# Changing an antibody against RecO, step by step

The target is RecO, a DNA repair protein from Verrucomicrobiota, possibly just one domain of it: METTNAILLRKRKLSDTSLIISWCTDSLGTIETVAKGARRPKSAFAGKLDLFFEVEIQLKRSRKSSLHTLTEAVLRNPFGGIRENYLRTLTASYFVELIEISTAPEHPVPELFHLLQRAFGFLDAHDADRRAVRHFESELARLAGVHDTAMLKSDPAAALGALFGRLPRGRAELLKALV

The starting antibody Fv: VH: QVQLVQSGAEVKKPGSSVKVSCKASGGSLSEQAVSWVRQAPGQGLEWMGWIYPSQGAPNYAQKFQGRVIITADESSNTAYMELNSLKSEDTAVYYCAKRENDDDGYYRNNYLSGFNIWGQGTMVTVSS VL: DIVLTQTPLSLPVSLGDQASISCRSSQSLKSPLGFIFFHWYLQKPGQSPKLLIYKVSIRFSGVPDRFSGSGSGTDFTLKISRVEAEDLGVYFCSQLAANLTITFGAGTKLELK

The two are predicted to dock like this:
């Protein structure tokens, strides 16, 4: 049994009753869990499992696979302001995609969790803009080990694209919509 | 499938410049980095720099900083490498190379994997 | 700059032999986010290099399973379980550093005795 703070990155159906949840965690890296019974009308997980939620989770590790079992969830912060604005939602999704391209599964990087937590805290309270996107990209590039280059100041996205081989496909459309 | 086709062989005098082109077909250059790598006769591979065309900023190996200019023209789907102040030791085959992901785009576990697409090479001979 | 040192520089073999090629990095290649951008290429005579193995141990599409890569940190190994004629050529290791620069090893020529 392990406990960690986590941000919900993705959820997908496993069955009529269960979900598979992808998490960015502060102590276990990025992980996937089965939330058994999460789709049932009276699930113990009701109201606790949605995109961008910060959740304190308890899980049981599988010794046989990379898919673990979610045993408890305590909602810490829903970041509700993100969902009330379309551009905030698109920006949060973009940040999730950046986390996904830049992480090895189950490799702990607490600073990455804290970066995402701060970014969602900002989007909870403020409209998304191009400065917020570039700041996140710059901090992610720095965490990836890019140091002391003009690229961190002027074009952090190019550094990320070069290092990880691509950028999220929606970036150009997102930037066009932001001020 | 993306293919990279380079310009033909060149013979140059010391002190001059060369500009090698690398045209992509079957896909776009704009979404991924393009690198230039050279190989002197009988020698190993030497990376010169790369450009991420949609972002516009090149990154150069220290050895070539100040002598190499890497550019891209998205409208013609072509990358270029220009090497100035040529010396006899610049005699080499010059390759363009890029990474193309084999998965259906986006895997969390499929990050930069090295160059799987290479041009045919362009021989540049610098002789006095 | 990161230096990759390959050993041996020349590896004479008979067909059917097992072959092992080493590549040592002057500093750890593990990135702060946990990835190792380390790759192996084969260059046959008169051809462009071809990607064999990326991210230490993952065979590129179409590469036979007689090729395997392993290693961590600074020491990396390419193994060929049974050398075939099409395996002859020069093998290069390569890395992408966090400063977005790339280096290659000097190469190992796999050739018949």
């Amino acid at each position: 049994m392990e406990t960690t703070n986590a941000i919900l990155l993705r959820k997908r159906k496993l069955s009529d009753t269960s979900l598979i949840i992808s998490w960015c965690t502060d102590s276990l890296g990025t992980i996937e869990t089965v939330a058994k019974g999460a789709r049932r009308p009276k699930s113990a997980f009701a109201g606790k499992l949605d995109l961008f939620f910060e959740v304190e989770i308890q899980l049981k590790r599988s010794r046989k696979s990379s898919l673990h079992t979610l045993t408890e969830a305590v909602l810490r912060n829903p970041f509700g302001g993100i969902r009330e604005n379309y551009l905030r939602t698109l920006t949060a999704s973009y940040f999730v995609e950046l986390i996904e391209i830049s992480t090895a599964p189950e490799h702990p990087v607490p600073e990455l969790f804290h970066l995402l937590q701060r970014a969602f805290g900002f989007l909870d309270a403020h409209d998304a803009d191009r400065r917020a996107v570039r700041h996140f990209e710059s901090e992610l590039a720095r965490l990836a080990g890019v140091h002391d280059t003009a690229m961190l100041k002027s074009d952090p996205a190019a550094a990320l694209g070069a290092l990880f081989g691509r950028l999220p496909r929606g970036r150009a459309e997102l930037l066009k919509a932001l001020v | 499938q993306v293919q990279l086709v380079q310009s033909g062989a060149e013979v140059k005098k010391p002190g001059s410049s060369v500009k090698v082109s690398c045209k992509a077909s079957g896909g776009s250059l704009s979404e991924q980095a393009v690198s230039w790598v050279r190989q002197a006769p009988g020698q190993g591979l030497e990376w010169m720099g790369w450009i991420y065309p949609s972002q516009g900023a090149p990154n150069y190996a220290q050895k070539f900083q100040g002598r190499v200019i890497i550019t891209a023209d998205e409208s013609s789907n072509t990358a270029y490498m220009e090497l100035n102040s040529l010396k006899s030791e610049d005699t080499a085959v010059y390759y363009c190379a890029k990474r193309e992901n084999d998965d259906d785009g986006y895997y969390r576990n499929n990050y930069l994997s090295g160059f799987n697409i290479w041009g045919q090479g362009t021989m540049v001979t610098v002789s006095s | 700059d990161i230096v990759l040192t390959q050993t041996p520089l020349s590896l004479p073999v008979s067909l059917g032999d097992q072959a092992s090629i080493s590549c040592r990095s002057s500093q750890s290649l593990k990135s702060p986010l946990g990835f190792i951008f380390f790759h192996w290429y084969l260059q046959k005579p008169g051809q462009s290099p071809k990607l064999l193995i990326y991210k230490v141990s993952i065979r590129f599409s179409g590469v036979p399973d007689r090729f395997s890569g392993s290693g961590s940190g600074t020491d990396f190994t390419l193994k060929i379980s049974r050398v075939e004629a099409e395996d002859l050529g020069v093998y290069f290791c390569s890395q992408l550093a966090a400063n977005l620069t790339i280096t290659f090893g000097a190469g190992t020529k796999l050739e018949l005795k």

Antibody residues are marked HC (heavy chain) or LC (light chain), and unmarked residues belong to RecO. Numbering is sequential along each chain. All structures and binding effects here are model predictions, with no laboratory measurement behind them.

The starting design covered RecO's stretches Glu100 to Pro105, Leu143 to Gly145 and Ala158 to Leu167, a mix of helix and loop. Each step changed the baseline, the best design up to that point.

## Step 1: HC Glu31 to Pro, HC Leu112 to Ile, LC Leu33 to Ile

These changes ranked far lower. The two HC residues had only grazed RecO, whereas LC Leu33, in CDR-L1, had nestled among Ser102, Val109, Leu143 and Ala144. Isoleucine branches nearer the backbone and may have fitted poorly, but the variant could not be placed reliably enough to tell.

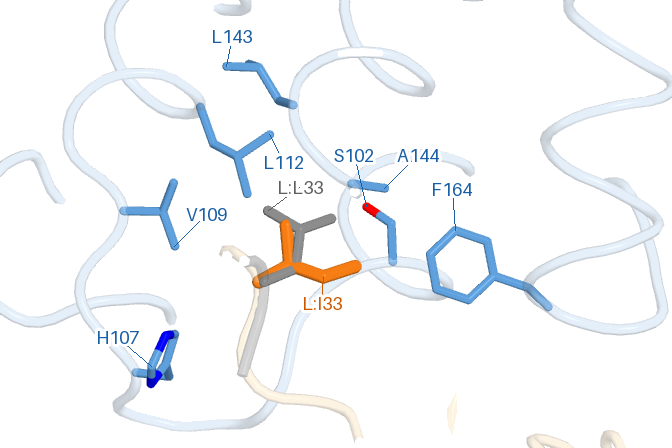
LC Leu33 to Ile near Val109, Leu143 and Ala144, with the old side chain gray, the new one orange and RecO residues blue. The close-ups each come from a single predicted structure, whose polar contacts are dashed; the text goes by what most predictions agree on, which may be fewer bonds.

## Step 2: HC Tyr52 to Ser, LC Leu33 to Asp, LC Gly34 to Arg

The predicted loss was large, and the binding position was uncertain. Serine removed a CDR-H2 ring that had covered Ala158, Gly161 and Leu167. Aspartate put a charge in LC Leu33's largely nonpolar spot, and arginine added bulk next door. Any of these could have contributed.

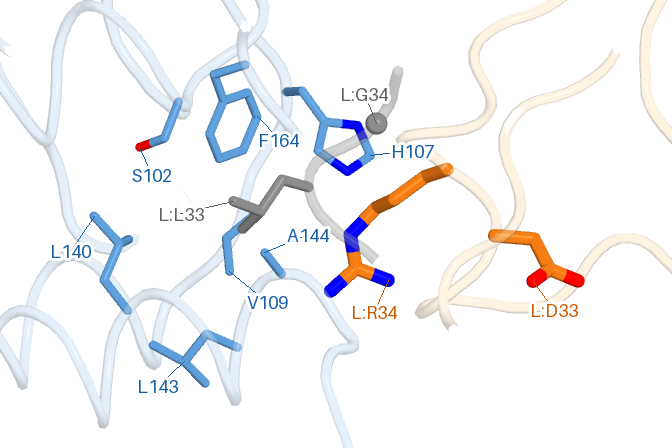
LC Leu33 to Asp and LC Gly34 to Arg, overlaid on the earlier pose near Ser102, His107 and Leu143.

## Step 3: LC Ala98 to Gly

This change ranked higher and became the baseline. The CDR-L3 alanine had rested on Gly145, while glycine made a backbone-to-backbone hydrogen bond with His147. Losing the methyl group probably let the loop adopt a shape suited to that bond.

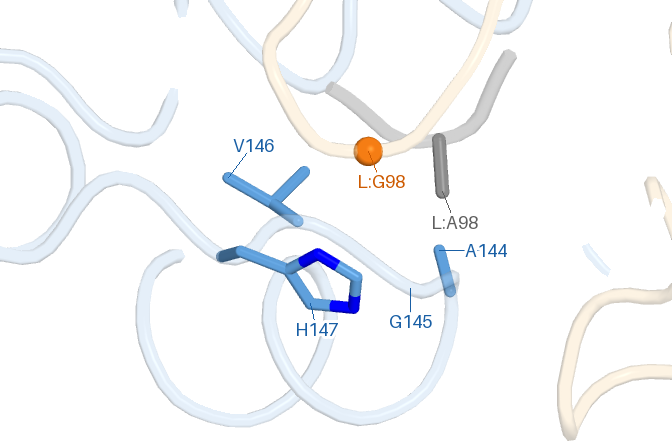
LC Ala98 to Gly beside Gly145 and His147.

## Step 4: HC Gln32 to Tyr, LC Phe35 to Asn

The pair brought a predicted gain and was kept. In CDR-H1, tyrosine lay against Arg166, where glutamine had only brushed Gly165. LC Asn35 traded phenylalanine's packing on Ser102 to Ala104 and Phe164 for a hydrogen bond to the Ser102 backbone. LC Leu33 also gained a backbone bond with Ala104. Either change could explain the gain.

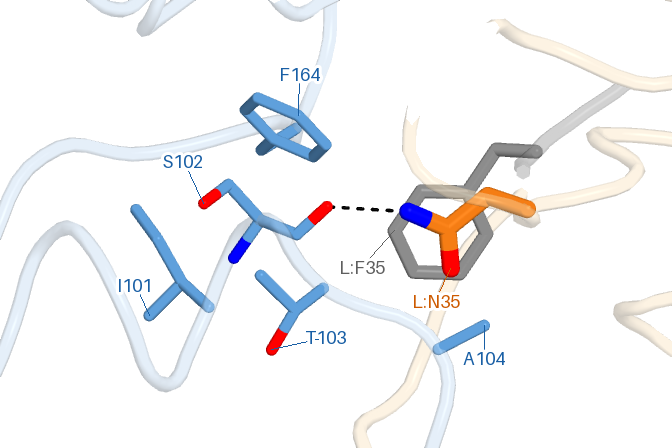
LC Phe35 to Asn near Ser102, Ala104 and Phe164.

## Step 5: HC Ala33 to Phe, HC Gln55 to Val, LC Asn35 to Ser

The ranking hardly moved, so the baseline stayed. HC Phe33 replaced a backbone bond to Gly165 with packing on Gly161 and Ala162, HC Val55 kept the Ala158 contact, and LC Ser35 lost the Ser102 bond. Those bonds were either dispensable or offset by the new packing.

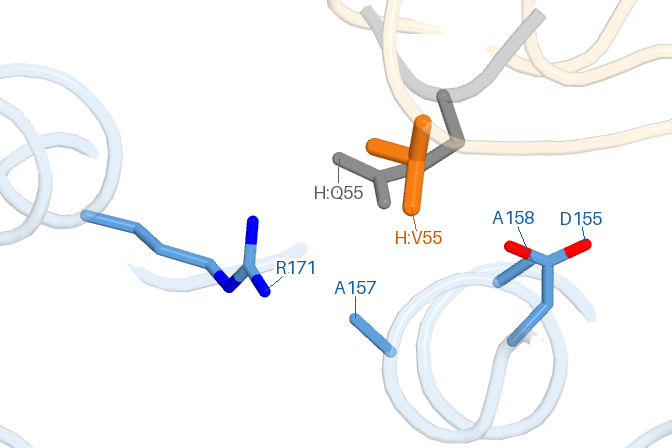
HC Gln55 to Val near Ala158 and Arg171.

## Step 6: HC Tyr32 to Asp, LC Ser31 to Asn, LC Leu96 to Ala

Here the modelled interface deteriorated. HC Asp32 still touched Arg166 but formed no salt bridge, and LC Asn31 remained marginal. Shortening LC Leu96 in CDR-L3 nearly removed its contact with Leu163, from which LC Phe37 also slipped. Thinner hydrophobic cover there is a plausible cause.

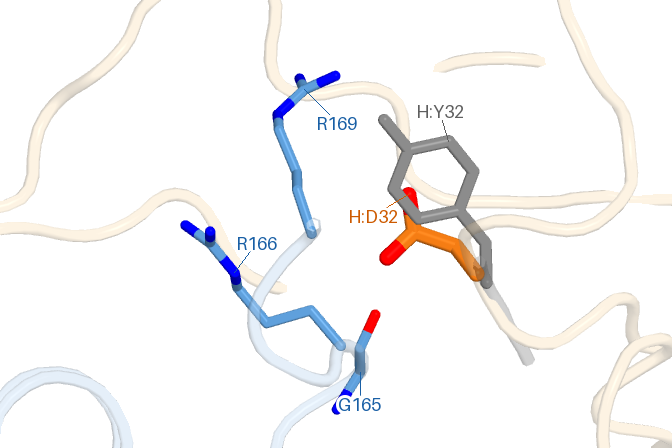
HC Tyr32 to Asp beside Gly165, Arg166 and Arg169.

## Step 7: LC Phe37 to Glu, LC Leu100 to Met

These changes were expected to hurt badly. LC Met100 kept leucine's contacts with Ala159 and Leu163 and added Val146. LC Glu37, however, gave up the ring's packing on Leu163 and Phe164. A carboxylate is a poor partner for that greasy pair, though methionine may share the blame.

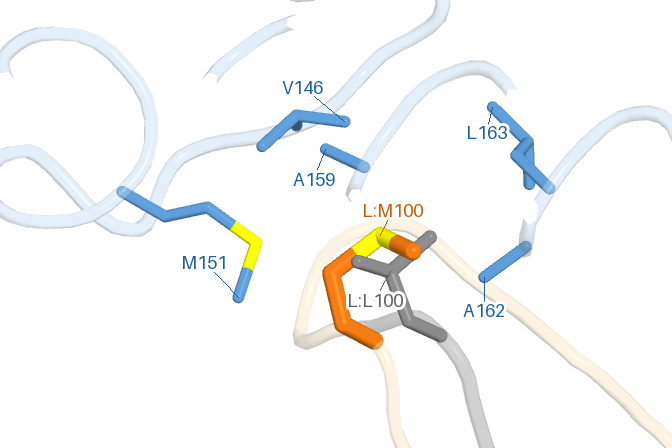
LC Leu100 to Met among Val146, Ala159 and Leu163.

## Step 8: HC Ala33 to Pro, HC Gln55 to Tyr, HC Arg108 to Phe

The modelled interface improved, and all three were carried forward. HC Tyr55 extended the Ala158 contact to Leu167 and Arg171. In CDR-H3, HC Arg108 had paired with Glu100 but sat near the like-charged Arg10; phenylalanine instead lay on the strand from Thr30 to Glu32. HC Pro33 lost the backbone bond to Gly165. Broader aromatic packing may have outweighed the lost polar contacts.

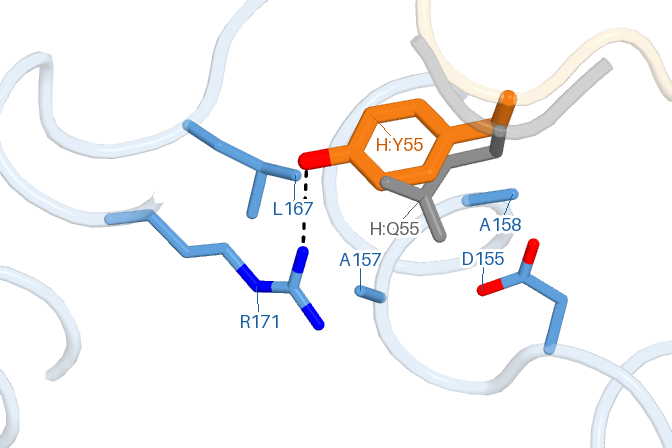
HC Gln55 to Tyr near Ala158, Leu167 and Arg171.

## Step 9: LC Gly34 to Pro, LC Asn99 to Phe

This pair ranked far lower, with no dependable pose. LC Gly34 had been hydrogen-bonding to His107 through its backbone, and LC Asn99 had leaned on His147. Proline restricts the backbone and lacks an amide hydrogen, so it may have distorted CDR-L1.

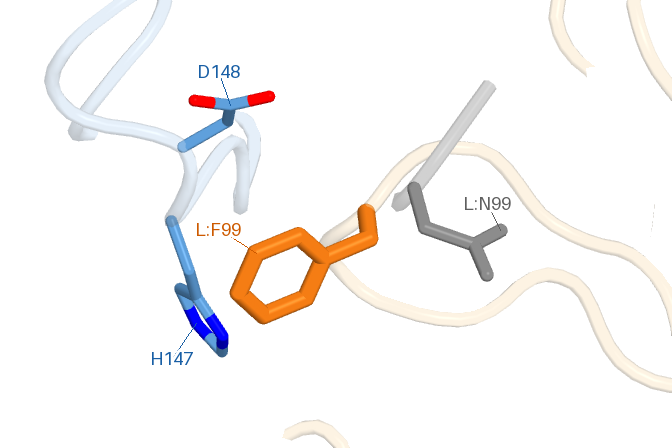
LC Asn99 to Phe near His147 and Asp148.

## Step 10: HC Tyr106 to Ile, HC Phe108 to Tyr, HC Leu112 to Met, LC Gly98 to Asp

The result was a predicted loss. HC Tyr108 did not hold phenylalanine's place on the strand, and HC Ile106 lost a faint contact with Arg12. HC Met112, like leucine, only skimmed Phe164. LC Asp98 touched His147 without the backbone bond, so both chains gave something up.

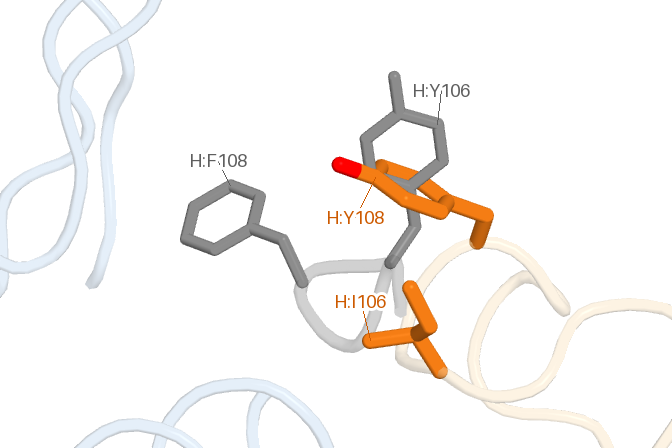
HC Phe108 to Tyr and HC Tyr106 to Ile, with the old binder overlaid on the new pose and no RecO residue close enough to draw.

## Step 11: HC Glu100 to Gly, HC Tyr107 to Gly, HC Asn110 to Lys, LC Phe38 to Leu

This set ranked higher and became the baseline. Only HC Tyr107 had steadily touched RecO, at Glu100, and glycine mostly surrendered that contact. Meanwhile, HC Phe108 gained Leu9 and Glu100. The changes may have acted indirectly, letting CDR-H3 settle that ring more fully.

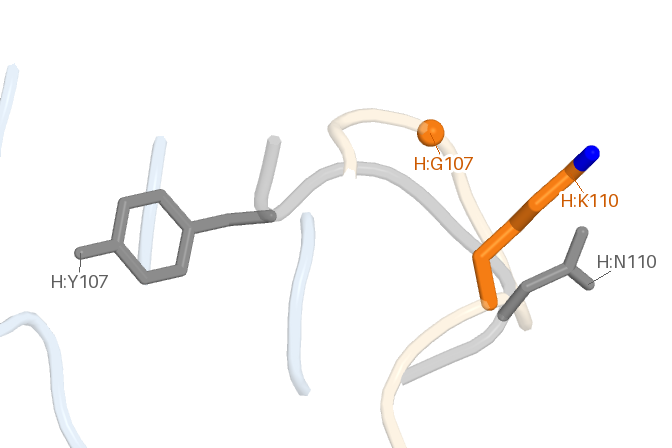
HC Tyr107 to Gly and HC Asn110 to Lys, with the old binder overlaid on the new pose and no RecO residue in drawing range.

## Step 12: HC Tyr32 to Ile, HC Asn101 to Glu, LC Leu96 to Phe, LC Gly98 to His

Together these were expected to hurt. HC Glu101 swapped a backbone hydrogen bond with Arg169 for a salt bridge, and LC Phe96 reached Ala162 as well as Leu163. But HC Ile32 retreated from Gly165 and Arg166, and LC His98 lost the His147 bond, which perhaps mattered more.

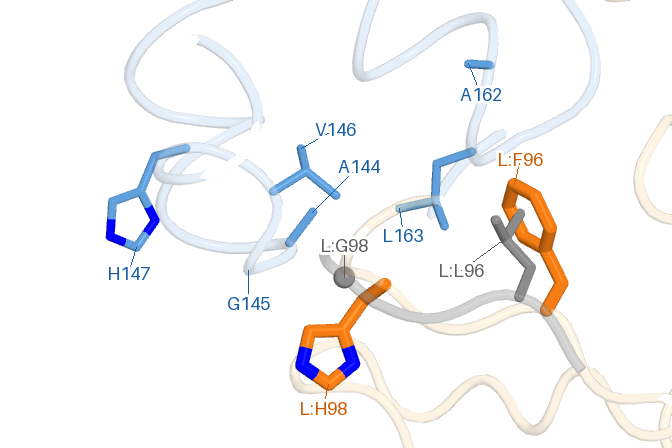
LC Gly98 to His and LC Leu96 to Phe near Gly145, His147 and Leu163.

## Step 13: HC Gly107 to Ala, HC Tyr111 to Phe, LC Gly34 to Asn, LC Asn99 to Asp

A large predicted loss followed. The HC changes left their contacts as they were. LC Asp99 drifted from His147, and LC Asn34 pressed on His107. Nearby, LC Pro32 left Ala144 and Gly145, and LC Leu33 lost its Ala104 bond, suggesting that CDR-L1 had been displaced.

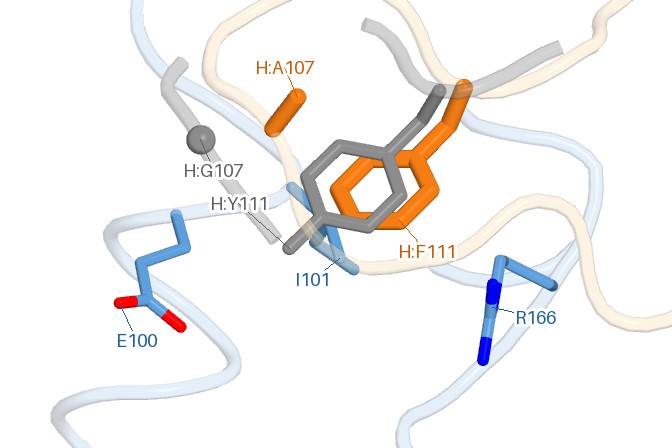
HC Tyr111 to Phe and HC Gly107 to Ala near Glu100, Ile101 and Arg166.

## Step 14: HC Tyr52 to Met, LC Leu33 to His, LC Gly34 to His

The modelled interface deteriorated sharply. HC Met52 exchanged Ala158 for Leu167, and LC His34 leaned on His107. LC His33 bonded to the Ser102 backbone but lost leucine's Leu143 contact and Ala104 bond. A polar ring probably suited this nonpolar recess less well.

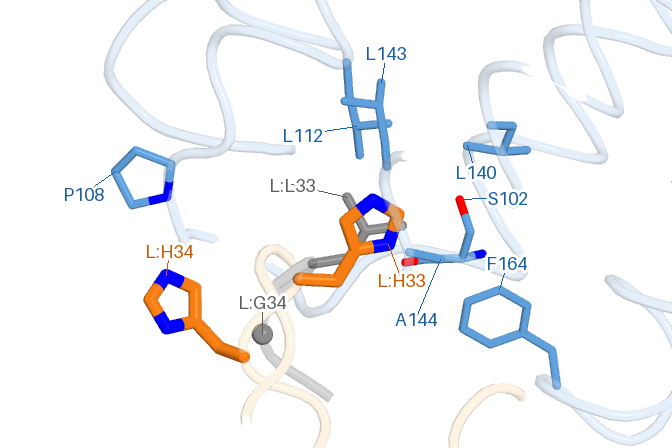
LC Leu33 to His and LC Gly34 to His near Ser102, Leu112 and Leu143.

## Step 15: HC Arg99 to Ala

On its own, this CDR-H3 change ranked lower. Alanine scarcely reached Gly165, where arginine had packed. HC Tyr32 also lost Gly165 and HC Phe108 lost Leu9, so the long side chain may have braced neighbouring residues.

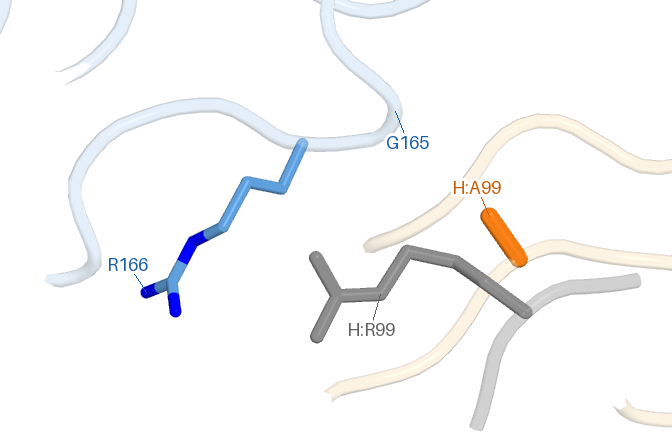
HC Arg99 to Ala beside Gly165 and Arg166.

## Step 16: HC Tyr111 to Arg, LC Gly98 to Leu

The prediction was essentially unchanged, and the baseline stood. HC Arg111 kept tyrosine's contact with Ile101 but brought a like charge near Arg166. LC Leu98 lost the His147 bond and packed on Leu163 instead, which may have compensated.

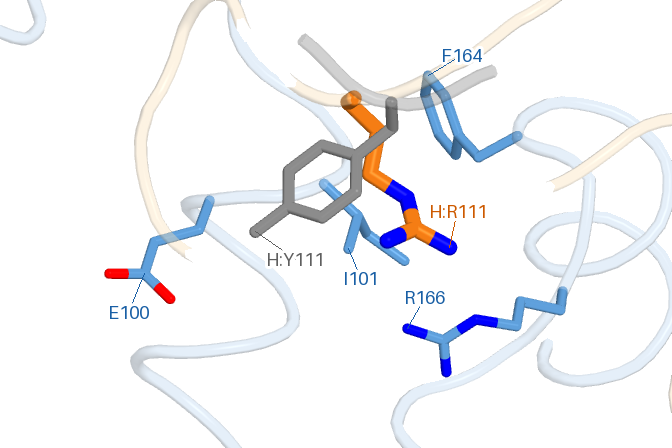
HC Tyr111 to Arg near Ile101 and Arg166.

## Step 17: HC Tyr111 to Lys, LC Gly34 to Arg, LC Leu100 to Met

The design ranked far lower. HC Lys111 kept Ile101 but left Arg166, and LC Met100 retained all of leucine's partners except Thr149. LC Arg34 hydrogen-bonded to His107, yet LC Pro32 again came away from Ala144 and Gly145, hinting that a side chain at LC position 34 shifts the loop.

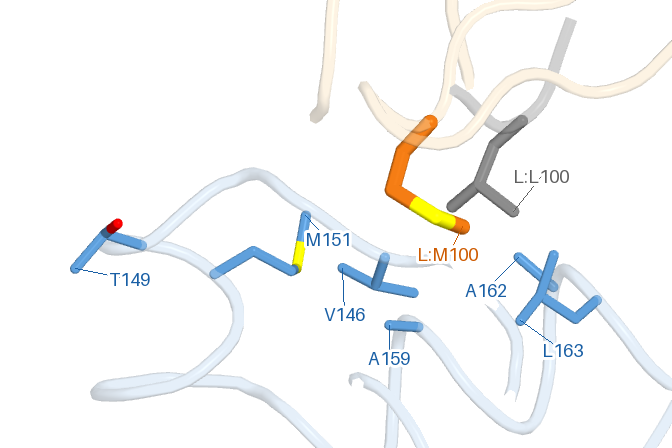
LC Leu100 to Met near Val146, Met151 and Leu163.

## What RecO wants from a binder

The best design came from step 11 and also carried the changes from steps 3, 4 and 8. It ranked far higher than the start, with a confidently predicted interface.

Its sequence: VH: QVQLVQSGAEVKKPGSSVKVSCKASGGSLSEYPVSWVRQAPGQGLEWMGWIYPSYGAPNYAQKFQGRVIITADESSNTAYMELNSLKSEDTAVYYCAKRGNDDDGYGFNKYLSGFNIWGQGTMVTVSS VL: DIVLTQTPLSLPVSLGDQASISCRSSQSLKSPLGNIFLHWYLQKPGQSPKLLIYKVSIRFSGVPDRFSGSGSGTDFTLKISRVEAEDLGVYFCSQLAGNLTITFGAGTKLELK

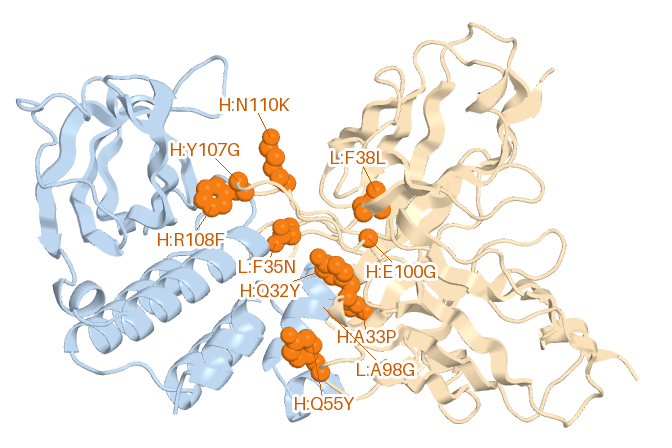
The final complex, with RecO pale blue, the antibody pale orange and side chains that differ from the start as orange spheres.

On the light chain, the predictions favor hydrophobic anchors: LC Leu33 against Val109 and Leu143, and LC Phe37, LC Leu96 and LC Leu100 around Leu163. They also favor LC Gly34 for a snug CDR-L1 and LC Gly98 for its backbone bond to His147, although leucine at the latter was tolerated alongside another change.

On the heavy chain, they favor aromatic rings: HC Tyr32 on Arg166, HC Tyr52 and HC Tyr55 around Ala158, and HC Phe108 on the strands at Leu9 and Thr30. HC Arg99 is best left long, while HC Asp103 and HC Asp104 supply salt bridges to Arg169 and Arg166.

The predictions argue against polar or charged replacements for the hydrophobic anchors, and against any side chain at LC position 34. Every variant that altered LC Leu33, LC Gly34, LC Phe37, LC Leu100 or HC Tyr52 ranked far lower. Those changes always came with others, however, so the cost of each alone is uncertain.